Substitutions in an antibody Fv against a DUF3194 protein

The target is a DUF3194 domain-containing protein from Methanobacteriaceae.

Target sequence: MKKLKSLNQEELDEISDFLSSTAIDYILSKVSSKELLDIDVNIEISYKTELDVDMSIALDFDEFSSCNNELINQTIDISLSALDSFLDSYRE

Starting Fv, with VH and VL each numbered sequentially: VH: QVHLQQSGAELMKPGASVKISCKATGYTFTHYPIEWVKQRPGHGLEWLGEIATKRGVTHYNEKFKGKATFTTDTSSNTAYMQLSSLTSEDSAVYYCSRNTYYIPMPYWGQGTSVTVSS VL: DIVMTQATPSIPVTPGESVSISCRSNKSLLDRYGFSDLYWFLQRPGQSPRLLIFRASFRASGVPDRFSGSGSGTAFTLRISRVEAADVGIYFCLQGFEKPYTFGAGTKLELK

The two are predicted to dock like this:
């Protein structure tokens, strides 16, 4: 990967927004929005010598559903994989 | 709901330039890049490159660098591709397509036929 | 550049048969998150390409479940069970692993 340019706070917020919307879009493609009561995506970004992203997701389903850690892990992996391509517009 | 509408067929002379448009509706234009693809009979599909519509950053397939130039007009939600110094090798159908980063090219325009007279 | 090979240019079929279409890459398409960046498209006569399968095995929205993708790394298969007349066309694989993105030459599905 080529080196990222210096990122300001607006650009870090763009990265966070991309990750959040990508994760939500993927989850909604896999489960009914009627079954899913809430999606909580937490993204912590630090940029010192390189971009460091920590992403976690909590899903709140209707009382008839169970938590699916496999979907959560897959969503995180897909979102981070997509971020690699998204960052091409931020590379020098 | 996502729709990519391309400009009509072009009949061109060798050495000319042509500009093809791709108007996007049904989504926020600046959220997703536009891909350009060439199709000639017997040569299949060739990726020409892409443009990140918000930042205007381009990535060209090196084979087509200098031949194709990508631009956008965000006020009209339109992507453009210009082909320069046309030859018979440029006779093809050209597609625009929308990328979502985790699914490449889920939506395609209808294609624009470019014919360069021999 | 990554070379995508579809060794079979044409497959004649009878409606109701099952068929498999192969695609190989000269480099692994497996990313660090465990996905193979391999995509399948159908181009029906006179139409634009349509996405069928993304990331080797996931069906795109609206694609019937008689289409399935499998494989990982360098070897991939699109399977079509109970072929219909509407399935006639050219099937392309695409790698999205590294730019320039590259397509296979296509495999034409024809009715006998």

Every structure and outcome described here is a computed prediction, and none has been tested by experiment.

Q: What does VH His59Phe, in CDR-H2, do to the starting design?

A: The mutant scores above the starting design and becomes the reference, the design on which further substitutions are made. His59 rests against target Asp88, and Phe59 does the same with a slightly larger, nonpolar ring. Elsewhere, VL Phe54 picks up a contact with target Tyr26. The position may suit a ring without polar atoms, though a shift in how the Fv sits could also contribute.

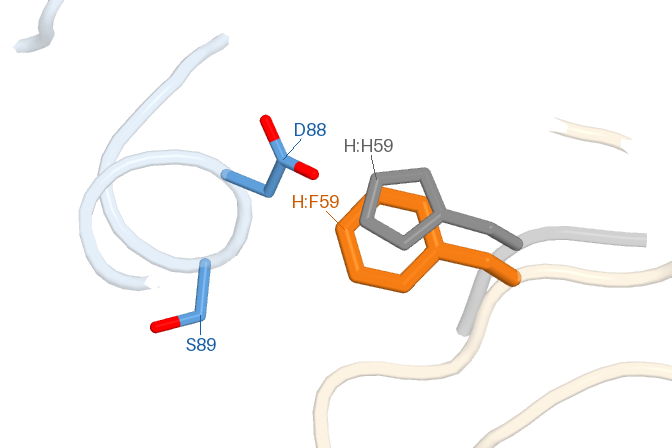
VH His59Phe, with the old side chain in gray, the new one in orange, and target Asp88 and Ser89 in blue. The close-ups each come from a single predicted structure, whose polar contacts are dashed; only those that persist from model to model count as bonds in the text.

Q: How does VL Tyr33Glu, in CDR-L1, compare with the reference?

A: It is predicted to bind more weakly, so Tyr33 stays. The tyrosine lies across Asp77, Leu80 and Ser81 on a target helix. Glutamate still reaches Leu80 and Ser81, but it puts a negative charge near Asp77. Either that repulsion or the loss of the broad aromatic surface could account for the result.

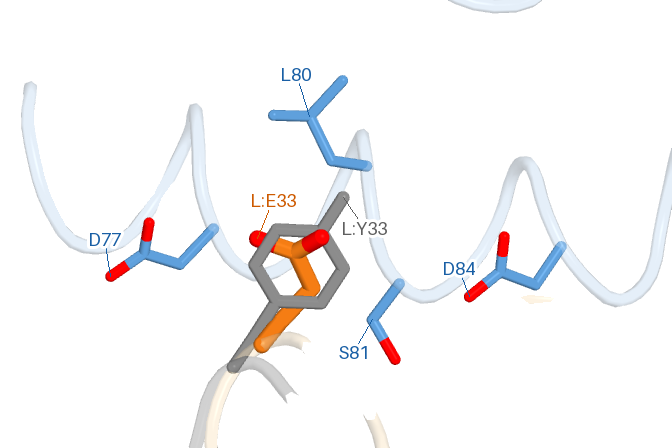
VL Tyr33Glu beside target Asp77, Leu80, Ser81 and Asp84.

Q: What about a positive charge at the same position, VL Tyr33Arg?

A: This is a large predicted loss, and it is not kept. Arginine might look like a natural partner for target Asp77, yet the mutant cannot be placed reliably on the target, which leaves no new contacts to interpret. Since both charges score below tyrosine, the packing of the ring probably matters more than charge pairing.

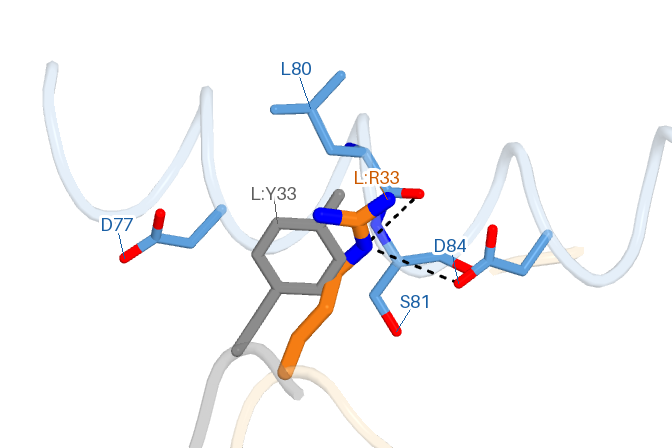
VL Tyr33Arg with target Asp77, Leu80, Ser81 and Asp84.

Q: What is the effect of VH Arg55Asn, in CDR-H2?

A: The mutant scores below the reference and is set aside. Arg55 forms a salt bridge with target Glu11 and leans on target Tyr90, whereas the shorter, neutral asparagine holds no lasting contact. VH Val57 also loses target Ser89, and both VH Phe59 and VL Lys99 lose target Asp88, although VL Phe35 gains target Ser81. The spread of these changes suggests that the arginine helps seat this side of the interface.

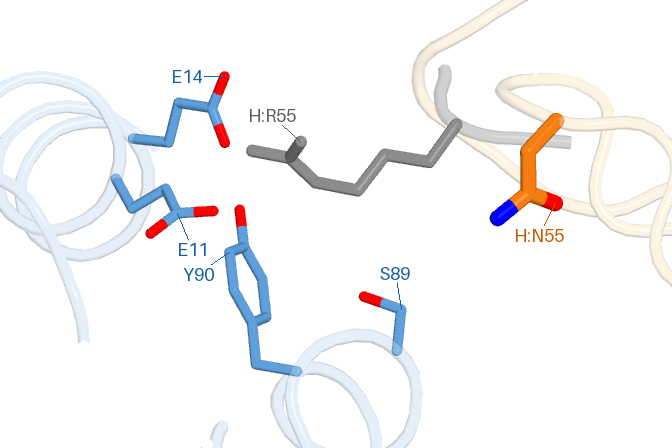
VH Arg55Asn near target Glu11, Glu14, Ser89 and Tyr90.

Q: And a bulky aromatic there, VH Arg55Trp?

A: It is predicted to be severely damaging, and Arg55 is retained. No dependable binding arrangement emerges for this mutant. Tryptophan offers plenty of surface, but it is rigid and cannot form a salt bridge. Taken with the asparagine result, this hints that the position needs arginine's flexible reach, its charged tip, or both.

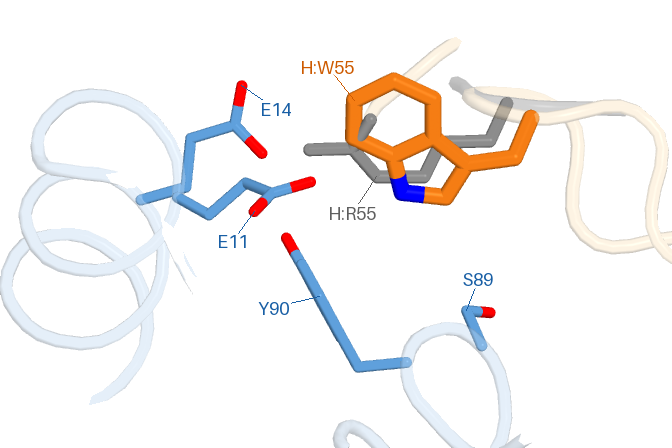
VH Arg55Trp near target Glu11, Glu14, Ser89 and Tyr90.

Q: What happens when VH Phe59Tyr adds a hydroxyl to the CDR-H2 ring?

A: The result is a predicted loss, so Phe59 remains. Phenylalanine sits against target Asp88, while tyrosine makes no consistent contact with the target. VL Phe35 gains target Ser81, apparently without making up the difference. Histidine and tyrosine both carry polar groups and both score below phenylalanine, which points to a preference for a nonpolar ring.

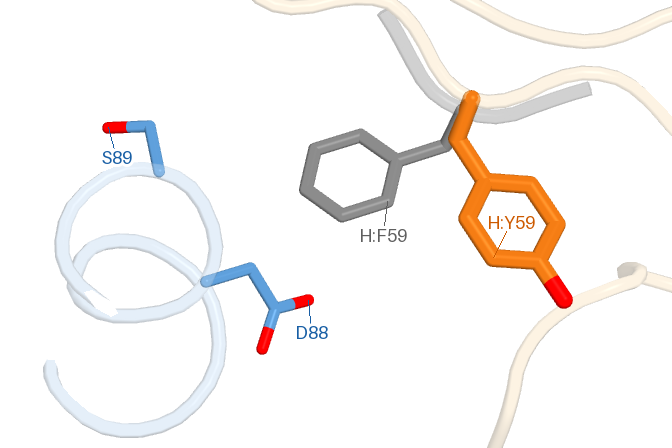
VH Phe59Tyr beside target Asp88 and Ser89.

Q: How does a larger ring fare in CDR-L1, with VL Phe35Trp?

A: This mutant is predicted to bind more weakly, and the reference stands. Phe35 touches target Asp77 and Ile78. Tryptophan keeps Ile78 but trades Asp77 for Gln74, about one turn back along the helix. The bigger ring may have to settle in a position that fits less well.

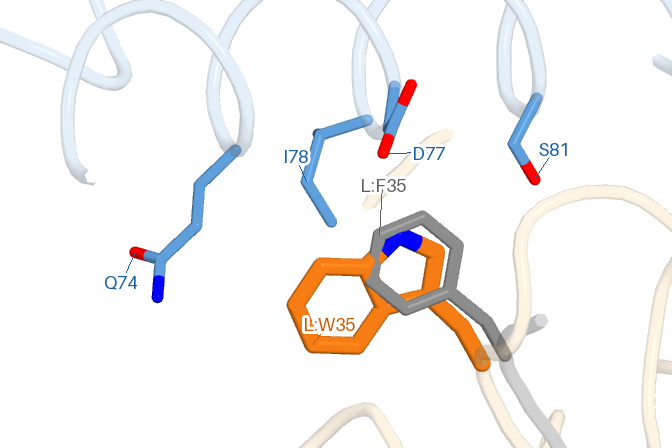
VL Phe35Trp with target Gln74, Asp77, Ile78 and Ser81.

Q: What does VH Tyr101Leu do in CDR-H3?

A: It scores far below the reference and is discarded. Tyr101 nestles among target Phe18, Ala82, Ser85 and Phe86, a largely hydrophobic patch formed by helical stretches far apart in the sequence. With leucine, the placement of the Fv is too uncertain to read contacts from. Leucine is hydrophobic too, so the patch probably calls for something more, such as tyrosine's length and flat aromatic face.

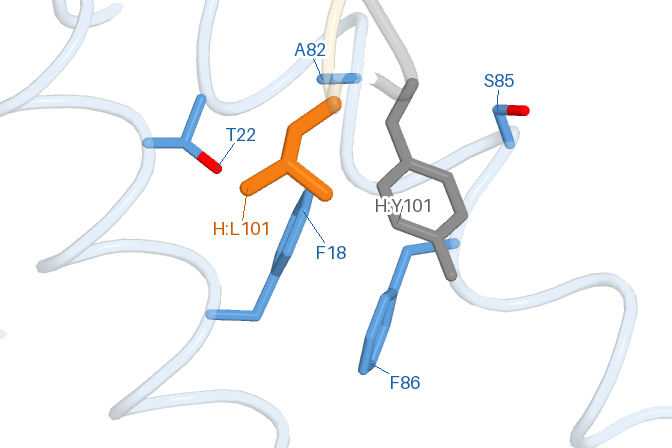
VH Tyr101Leu, laid onto the reference's pose, with target Phe18, Thr22, Ala82, Ser85 and Phe86.

Q: What follows from removing a CDR-L1 side chain altogether, with VL Arg32Gly?

A: The substitution is predicted to be tolerated, scoring about level with the reference, which keeps Arg32. The arginine forms a salt bridge with target Asp84, and glycine puts nothing in its place. Salt bridges near solvent often contribute little overall, because both charges give up interactions with water in order to pair, and that may be the case here.

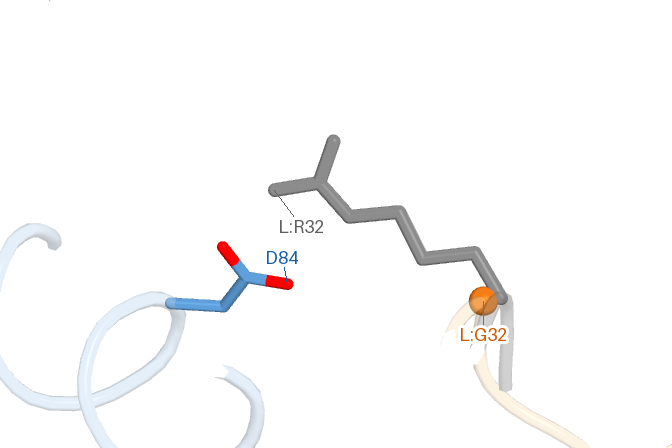
VL Arg32Gly opposite target Asp84.

Q: How does a small branched side chain, VL Phe35Val, compare with the ring?

A: Valine is predicted to be damaging, so Phe35 stays. It keeps the contact with target Asp77 but no longer reaches Ile78, the ring's hydrophobic partner. With both a larger and a smaller side chain scoring lower, phenylalanine seems the best fit in size and shape among those tried.

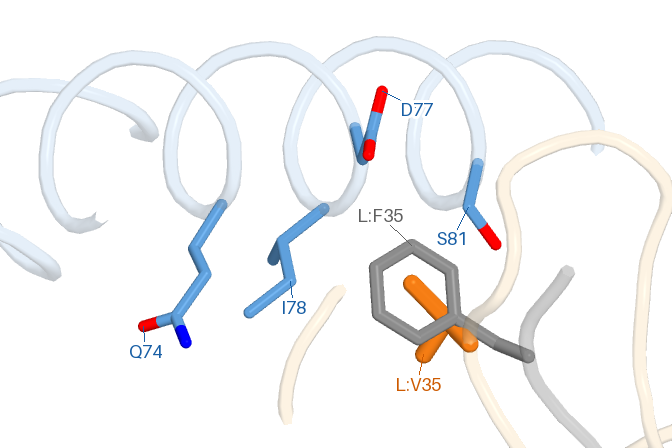
VL Phe35Val with target Gln74, Asp77, Ile78 and Ser81.

Q: What does a neutral amide do in CDR-L1, with VL Tyr33Asn?

A: The mutant is predicted to bind much more weakly and is dropped. Its position on the target is unresolved, so nothing can be said about what asparagine touches. The loss arises without any added charge, supporting the idea that tyrosine's coverage of target Asp77, Leu80 and Ser81 is what counts.

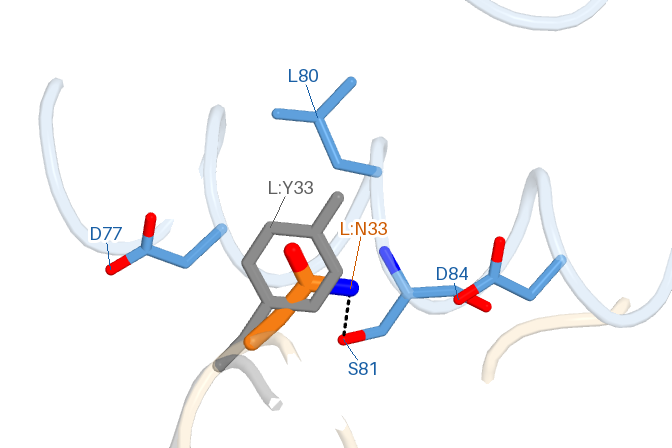
VL Tyr33Asn beside target Asp77, Leu80, Ser81 and Asp84.

Q: And VL Tyr33Thr, which carries a hydroxyl on a short side chain?

A: It too scores far below the reference, and Tyr33 is kept. Again there is no trustworthy model of the complex. Every replacement tried here removes the aromatic ring and every one loses ground, so the ring is the likely common factor. The contacts do not explain why glutamate loses the least.

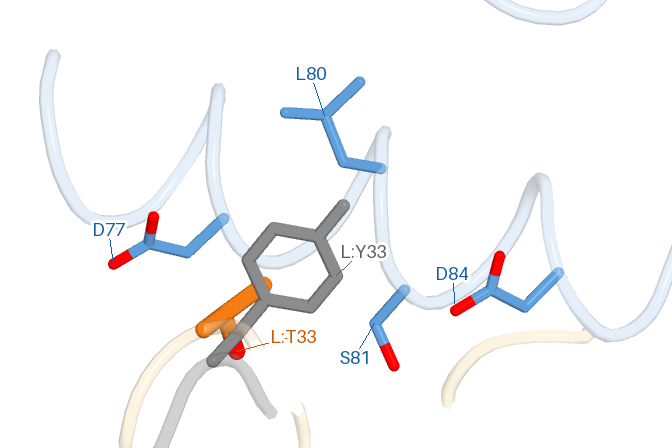
VL Tyr33Thr beside target Asp77, Leu80, Ser81 and Asp84.

Q: What is the effect of VL Asp37Leu, further along CDR-L1?

A: It is a predicted gain, and the mutant becomes the reference, carrying VL Leu37 along with VH Phe59. Neither aspartate nor leucine makes a persistent contact with the target, but nearby VL Phe35 now also touches target Ser81. That contact appeared in lower-scoring mutants as well, so it is not enough to explain the gain. Leucine might help shape the loop, or removing a negative charge might suit this acidic target.

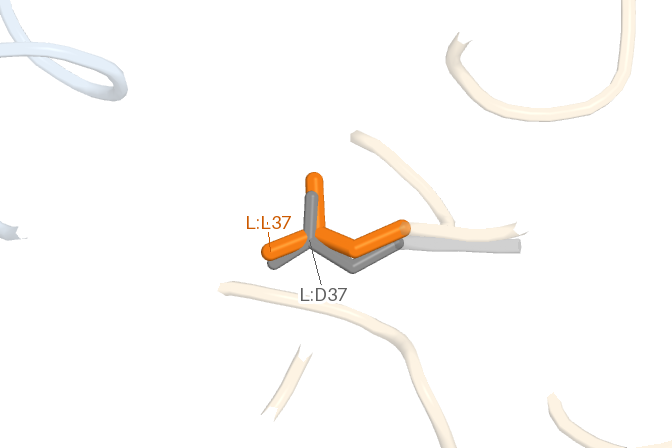
VL Asp37Leu, with no target residue close enough to be drawn.

Q: How does VH Val57Ile, one carbon larger, fare in CDR-H2?

A: It is predicted to be neutral, and the reference keeps Val57. Both side chains rest on target Ser89. VH Arg55 is no longer close to the like charge of target Lys5, but this brings no evident benefit. The position seems to accept either branched hydrophobic residue.

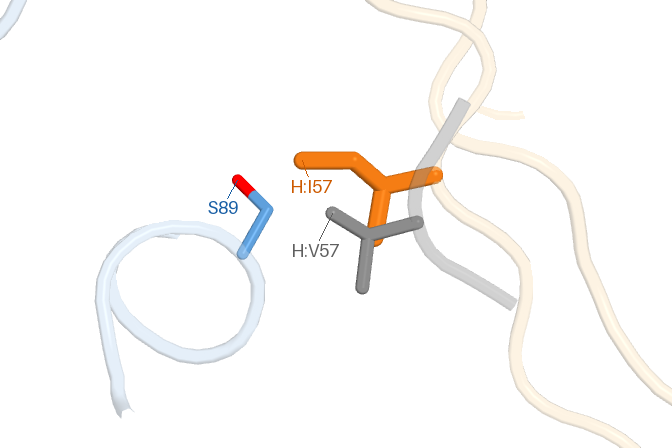
VH Val57Ile next to target Ser89.

Q: What does VH Ala52Val do in the same loop?

A: The mutant is predicted to bind more tightly and becomes the reference. Alanine only grazes target Ser89, whereas valine's added methyl groups bring it snugly against that residue. VH Arg55 also gains a hydrogen bond to Ser89. Valine plausibly fills a small gap and helps the loop settle around the serine.

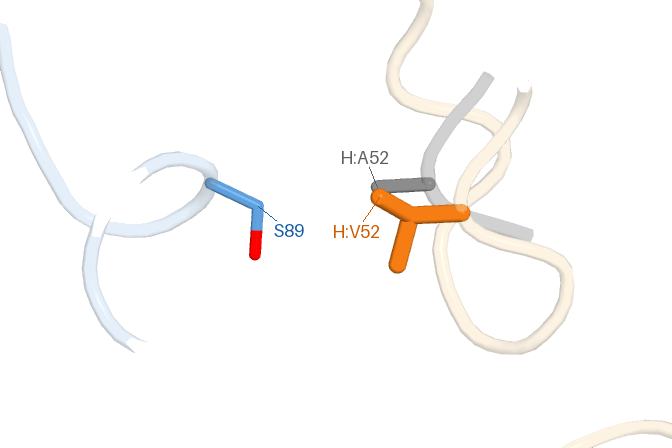
VH Ala52Val next to target Ser89.

The best design overall combines VH Ala52Val, VH His59Phe and VL Asp37Leu. It scores far above the starting design, although its interface is modelled with only moderate confidence.

Final Fv: VH: QVHLQQSGAELMKPGASVKISCKATGYTFTHYPIEWVKQRPGHGLEWLGEIVTKRGVTFYNEKFKGKATFTTDTSSNTAYMQLSSLTSEDSAVYYCSRNTYYIPMPYWGQGTSVTVSS VL: DIVMTQATPSIPVTPGESVSISCRSNKSLLDRYGFSLLYWFLQRPGQSPRLLIFRASFRASGVPDRFSGSGSGTAFTLRISRVEAADVGIYFCLQGFEKPYTFGAGTKLELK

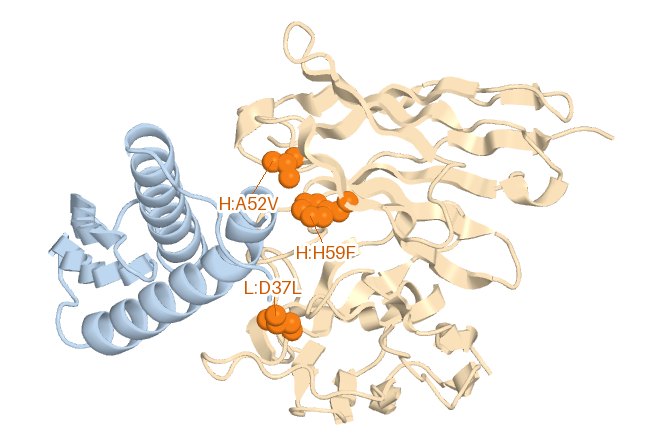
The whole final complex, with the target in pale blue, the Fv in pale orange, and the side chains that differ from the start as orange spheres.

The predictions favor a binder that lays aromatic rings along this target's helices. VH Tyr101 covers the patch around target Phe18 and Phe86, VL Tyr33 lies on target Leu80 and Ser81, and VL Phe35 spans target Asp77, Ile78 and Ser81. Around target Asp88 and Ser89, they favor nonpolar packing from CDR-H2, with valine at VH 52, valine or isoleucine at VH 57, and phenylalanine at VH 59. Arginine is preferred at VH 55, where in the final model it hydrogen bonds to target Ser89 and lies against Tyr90, without its earlier salt bridge to Glu11. Away from direct contact, leucine is preferred to aspartate at VL 37.

Other residues contribute modelled contacts whose importance is untested. VH Tyr102 touches target Thr22 and Ile78 and hydrogen bonds to Asp25, VL Asp31 and VL Arg55 hydrogen bond to target Ser81, VL Phe58 meets target Gln74, and VL Lys99 pairs with target Asp88. The salt bridge from VL Arg32 appears dispensable. The predictions argue against trading the tyrosines at VH 101 and VL 33 for nonaromatic residues, enlarging or shrinking VL Phe35, putting a polar ring at VH 59, or replacing VH Arg55 with a short amide or a bulky aromatic.